A nanobody against an archease domain-containing protein

The starting design was a nanobody of 113 residues, set against helices, strands and loops of an archease domain-containing protein from unclassified Candidatus Rokubacteria. Structures and binding outcomes alike were computed, and nothing was measured at the bench.

Target sequence: MEVVGDDLDDLFATAARAVAEVMVDPATVRRVIERDVELAAPSLDLLLYDWLSELIYLKDAEQLVFPDAEVRVRGEAPCRLAARLRGDVLDRARAALRADPKAVTFHRFALEPYAGGWRARVVIDV

Starting nanobody: QVQLQESGGGLVQAGGSLRLSCAASGNPFDLIIVGWYRQAPGKEREFVAAIGFDGTTAYADSVKGRFTISRDNAKNTVYLQMNSLKPEDTAVYYCASSRRRYWGQGTQVTVSS

Residues are numbered sequentially along each chain, without an antibody numbering scheme. In CDR1, Ile32 rested on target Tyr49, and Ile33 on Pro42 and Leu46. In CDR2, Phe53 met target Phe106, while Thr56 and Ala58 lay against Pro42. Ala58 also reached target Ala77 and Pro78, the latter shared with framework Phe47. In CDR3, Arg101 formed a salt bridge with target Glu54 and leaned on Tyr57. This design was the first parent sequence, meaning the best so far, against which each candidate was compared.

The first candidate had alanine in place of Thr57 in CDR2 and phenylalanine in place of Arg100 in CDR3. It was strongly disfavored by the calculation. The old residues had only grazed target Pro42 and Glu38, respectively, and the candidate had no reliable placement from which to read new contacts.

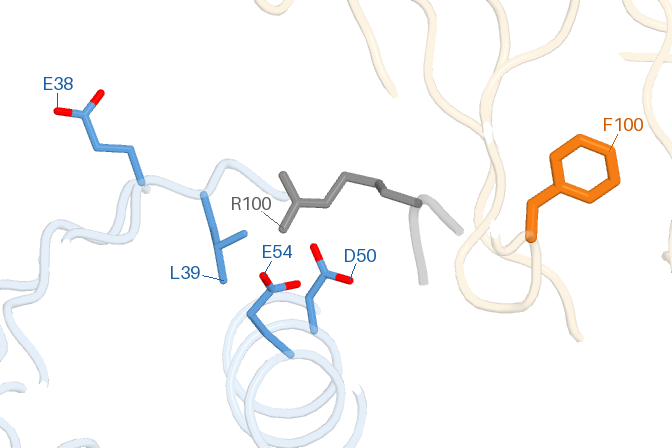
Phenylalanine in place of Arg100, overlaid on the parent's pose near target Glu38, Leu39, Asp50 and Glu54, with the old side chain gray, the new orange and the target blue. Each close-up shows one of several predicted models, with close polar atoms joined by dashes; the text counts only contacts that most of the models share.

With phenylalanine in place of Arg100 alone, the modelled interface deteriorated sharply. Again the nanobody found no dependable position. Arginine's contact had been faint, so the reason was unclear, though its charge may have suited this acidic surface.

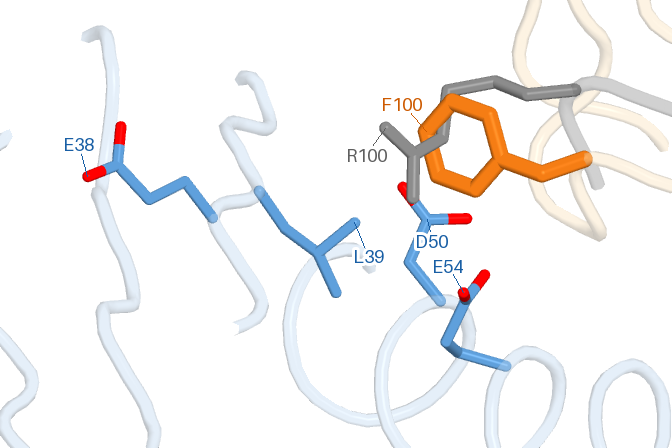
Phenylalanine in place of Arg100, near target Glu38, Leu39, Asp50 and Glu54.

Glutamine in place of Ile32, combined with phenylalanine in place of Arg100, was far less likely to bind, by the model. A polar amide might sit less well than isoleucine on target Tyr49. However, the placement was uncertain and Phe100 alone had done similar harm, so glutamine's share was unknown.

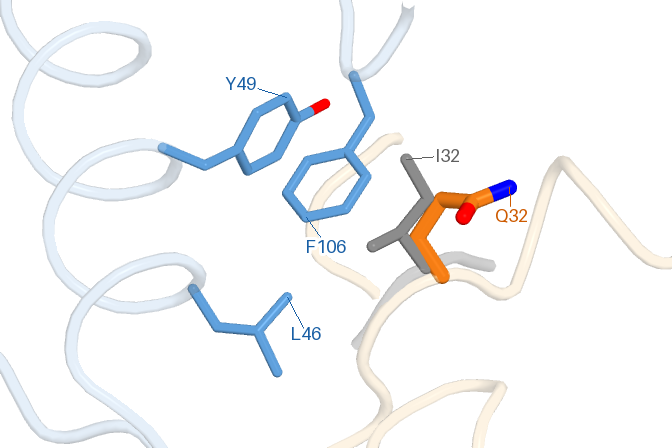
Glutamine in place of Ile32, overlaid on the parent's pose near target Leu46, Tyr49 and Phe106.

The calculation disfavored a CDR3 with tyrosine in place of Ser98 and asparagine in place of Arg100. Serine had brushed target Asp50, and arginine Glu38. Tyrosine may have crowded the site, but no trustworthy pose emerged and the two effects could not be separated.

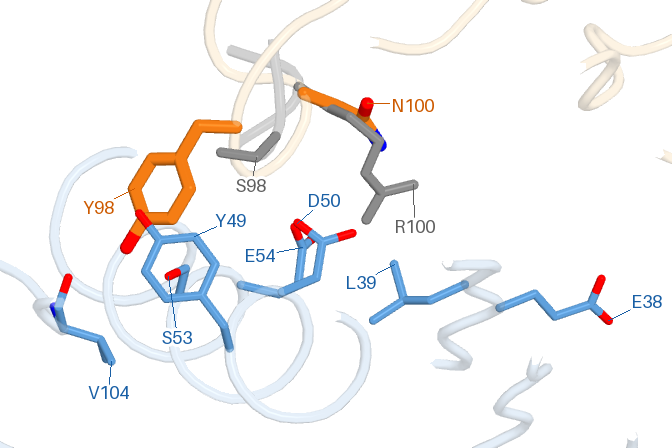
Tyrosine in place of Ser98 and asparagine in place of Arg100, overlaid on the parent's pose near target Glu38, Leu39, Asp50 and Glu54.

Next came serine in place of Arg99 with phenylalanine in place of Arg100, and the modelled interface improved. Arg99 had skimmed target Asp50 and Ser53, whereas serine lightly met Glu38, Leu39 and Glu54. Phe100 made no lasting contact. Since Phe100 alone had fared badly, Ser99 made the difference in this pairing, perhaps by letting CDR3 settle differently. Both mutations entered the parent sequence.

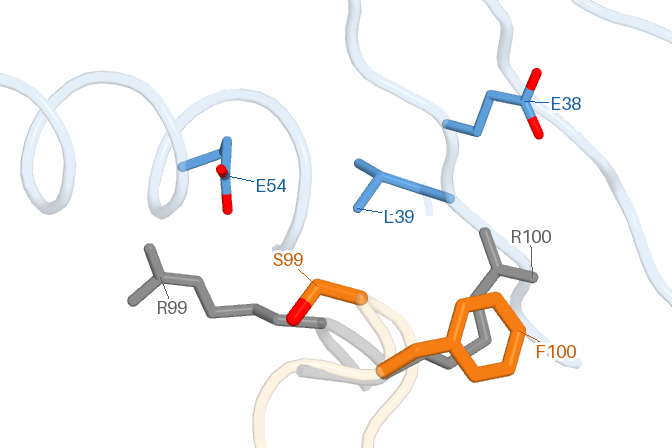
Serine in place of Arg99 and phenylalanine in place of Arg100 near target Glu38, Leu39 and Glu54, with the old binder overlaid on the new pose.

Glycine in place of Ala58 left the nanobody less likely to bind, by the model. Alanine's methyl group had nestled against target Pro42 and Ala77, which glycine only grazed, suggesting that this small nonpolar contact mattered.

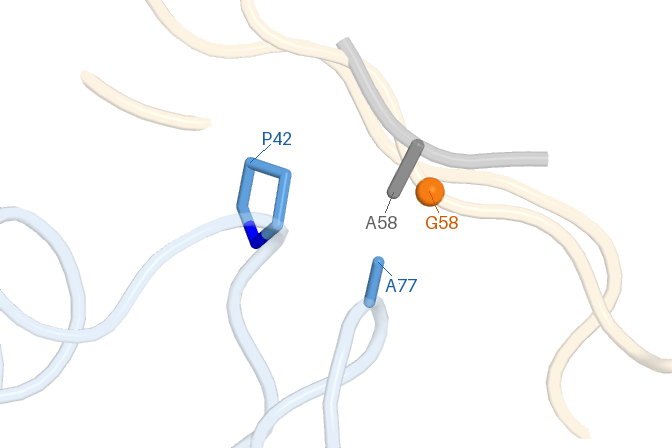
Glycine in place of Ala58, beside target Pro42 and Ala77.

Leucine in place of Ala58 was heavily disfavored by the calculation. No reliable pose remained. The space beside target Pro42 and Ala77 probably had room for a methyl group but not a branched chain.

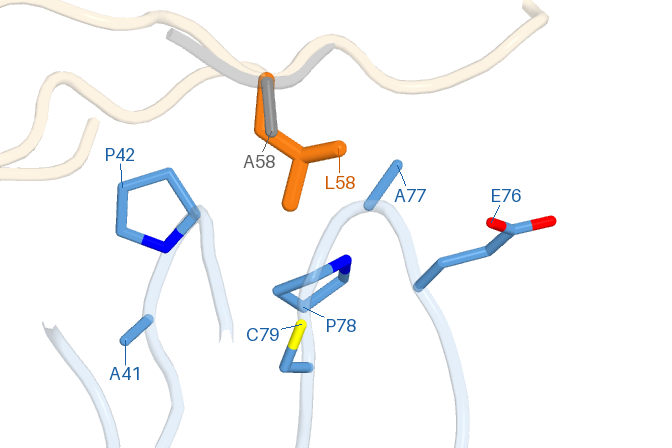
Leucine in place of Ala58, overlaid on the parent's pose near target Pro42, Ala77 and Pro78.

Tyrosine in place of Phe29, in CDR1, made binding more likely, by the model. Neither ring held a consistent target contact, although binder Ile33 now pressed against target Asp50. The added hydroxyl may have acted indirectly, but the contacts did not settle how. Tyr29 joined the parent sequence.

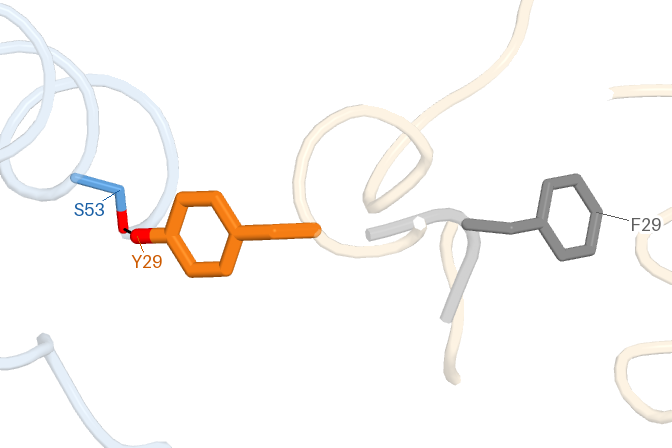
Tyrosine in place of Phe29 near target Ser53, with the old binder overlaid on the new pose.

With lysine in place of Ser98 and tyrosine in place of Phe100, the modelled interface deteriorated greatly. In the current parent, Ser98 hydrogen-bonded to target Asp50 and paired backbone to backbone with Ala40, while Phe100 lay along Glu38, Leu39 and Ala40. Lysine traded those bonds for a salt bridge to Asp50, and tyrosine only brushed Glu38. The new charge pair apparently could not replace the close fit, though either mutation might have been responsible.

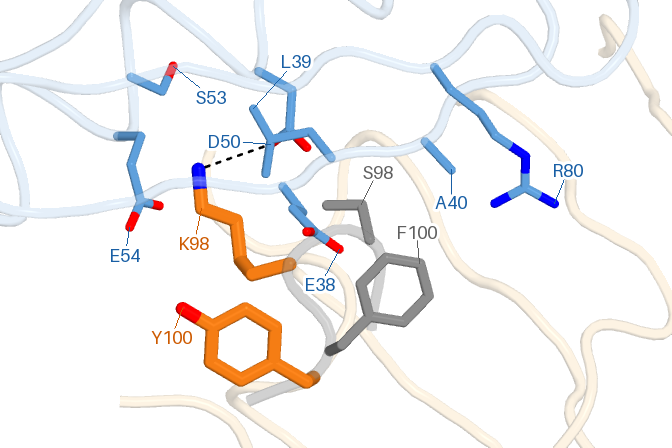
Lysine in place of Ser98 and tyrosine in place of Phe100, near target Glu38, Leu39, Ala40 and Asp50.

Glycine in place of Ala58, now alongside Tyr29, was disfavored by the calculation. It lost target Ala77 and kept only a faint touch on Pro42. A new contact between binder Tyr29 and target Ile56 did not appear to compensate.

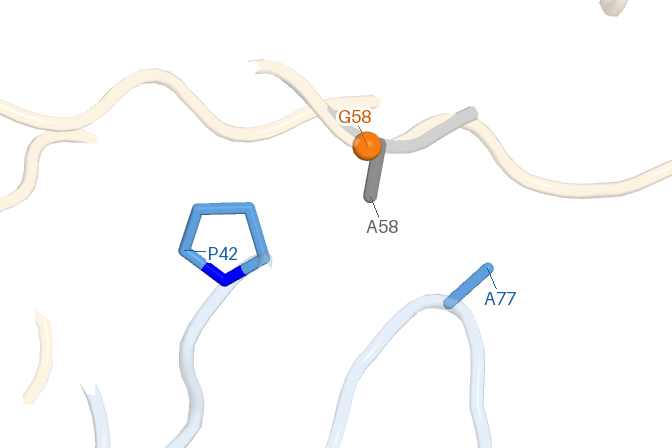
Glycine in place of Ala58, near target Pro42 and Ala77.

A candidate with tryptophan in place of Phe100 was less likely to bind, by the model. Tryptophan hydrogen-bonded to the backbone of target Glu38 but gave up phenylalanine's snug contact along that strand. Binder Ser98 also lost its backbone bond to target Ala40, and binder Phe47 left Ala77. Despite gains for binder Ile32 and Ala58, the larger ring seemed to unseat CDR3.

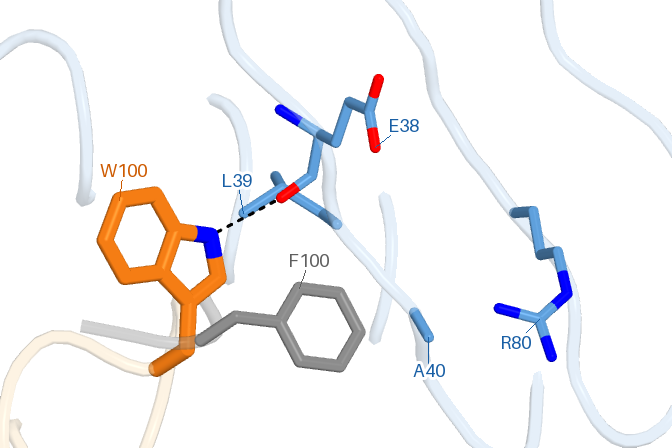
Tryptophan in place of Phe100, near target Glu38, Leu39, Ala40 and Arg80.

The calculation favored alanine in place of Thr57 on its own. Both residues only skimmed target Pro42, so the contacts offered no explanation. Ala57 was kept in the parent sequence, a reminder that a mutation's first showing in a pair can say little about it.

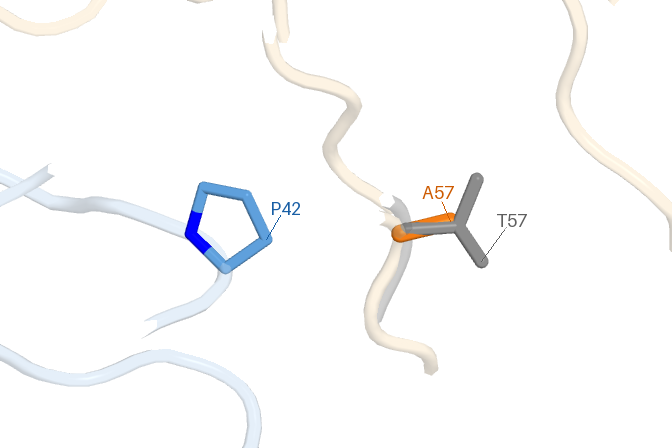
Alanine in place of Thr57, beside target Pro42.

Glycine in place of Ala58 together with lysine in place of Arg101 made the modelled interface deteriorate steeply. Glycine again loosened the contact with target Pro42 and Ala77. Lysine stayed against target Tyr57 but lost the salt bridge to Glu54, perhaps lacking arginine's reach. The drop exceeded those for glycine alone in earlier parents, hinting that both mutations contributed.

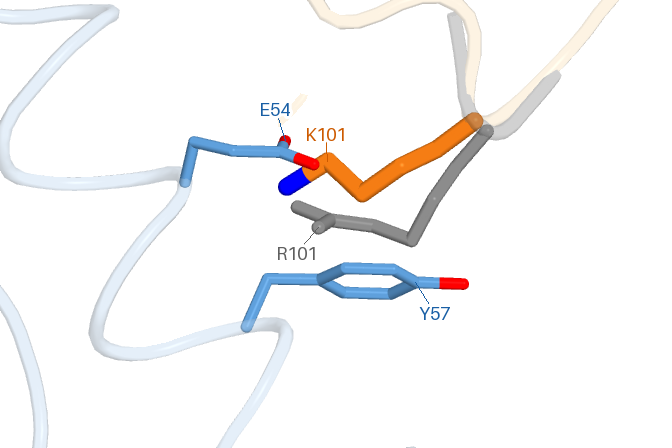
Lysine in place of Arg101 near target Glu54 and Tyr57, with the old binder overlaid on the new pose.

By the model, glycine in place of Phe100 was much less likely to bind. Contact with target Glu38 and Leu39 vanished, as did the backbone bond from binder Ser98 to target Ala40. Binder Phe47 and Thr56 also lost contacts. In this parent, the ring probably helped hold CDR3 against the strand.

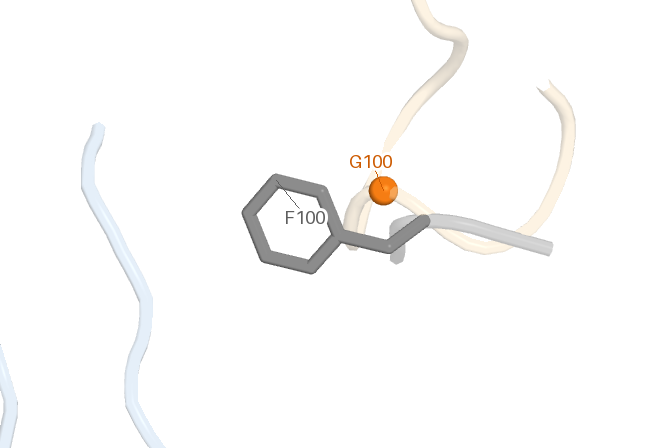
Glycine in place of Phe100, with the old binder overlaid on the new pose and no target residue near enough to draw.

Glycine in place of Asp54, in CDR2, was strongly disfavored by the calculation. Aspartate had only brushed target Leu46 and Phe106, yet without it the neighboring binder Phe53 came away from Leu46. Asp54 may have supported the loop's shape, which flexible glycine would do less well.

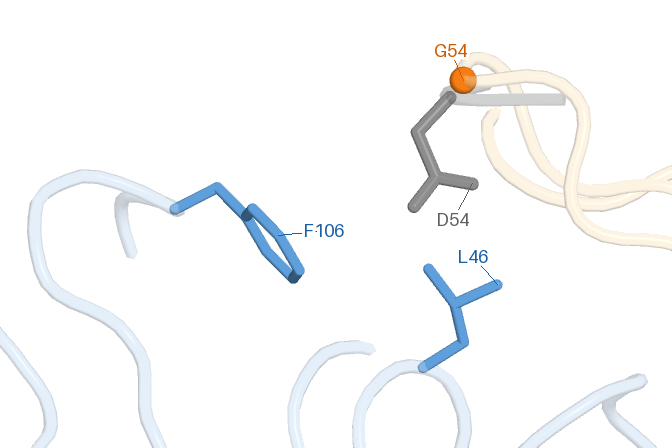
Glycine in place of Asp54, near target Leu46 and Phe106.

When methionine stood in place of Ser98, the modelled interface deteriorated severely. The hydrogen bonds to target Ala40 and Asp50 gave way to a faint touch on Asp50, and binder Phe47 lost target Ala77. Together with the tyrosine and lysine candidates, this suggested a tight site suited to a small hydroxyl side chain.

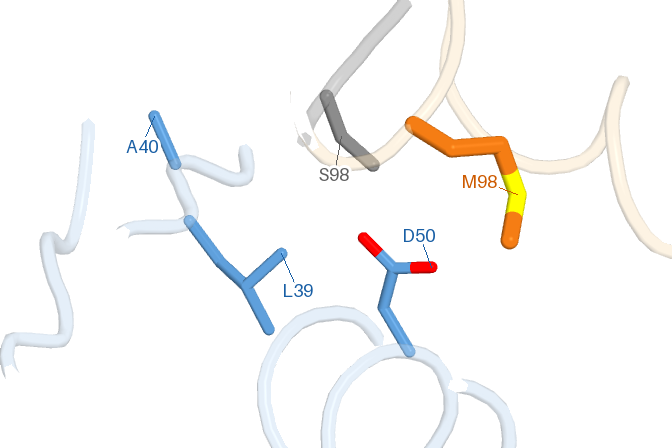
Methionine in place of Ser98, near target Leu39, Ala40 and Asp50.

The best design overall carried Tyr29, Ala57, Ser99 and Phe100. It was far more likely to bind than the start, by the model, and its interface was predicted with confidence.

Final nanobody: QVQLQESGGGLVQAGGSLRLSCAASGNPYDLIIVGWYRQAPGKEREFVAAIGFDGTAAYADSVKGRFTISRDNAKNTVYLQMNSLKPEDTAVYYCASSSFRYWGQGTQVTVSS

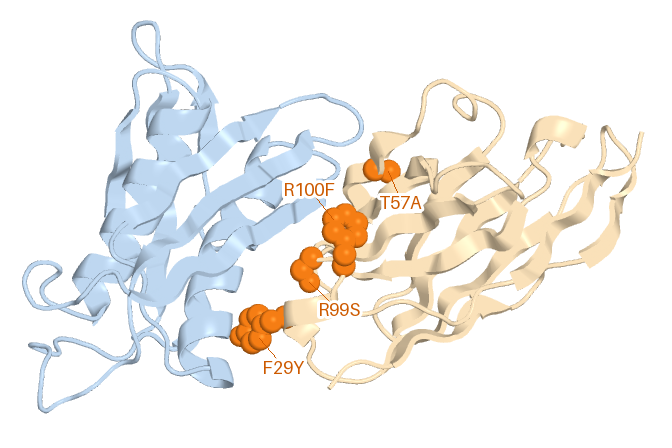
The final complex, with the target pale blue, the binder pale orange and side chains that differ from the start as orange spheres.

For this target, the predictions favor a CDR3 fitted closely to the strand from Glu38 to Ala40. That means serine at binder position 98 to hydrogen-bond with target Ala40 and Asp50, phenylalanine at 100 against Glu38 and Leu39, provided serine replaces Arg99, and arginine at 101 for Glu54 and Tyr57.

Elsewhere they favor mostly nonpolar contact, with binder Ala58 against target Pro42 and Ala77. Binder Ile32, Ile33, Phe47, Phe53 and Thr56 covered the surface around target Pro42, Leu46, Tyr49, Pro78 and Phe106, though none was varied alone. Alanine is preferred at 57, and tyrosine at 29, which finally rested on target Ala103.

The predictions argue against bulk at binder positions 58 and 98, glycine at 54, 58 or 100, tryptophan at 100 and, less certainly, lysine at 101. Here, a new salt bridge or hydrogen bond is not expected to make up for losing the close fit along the strand.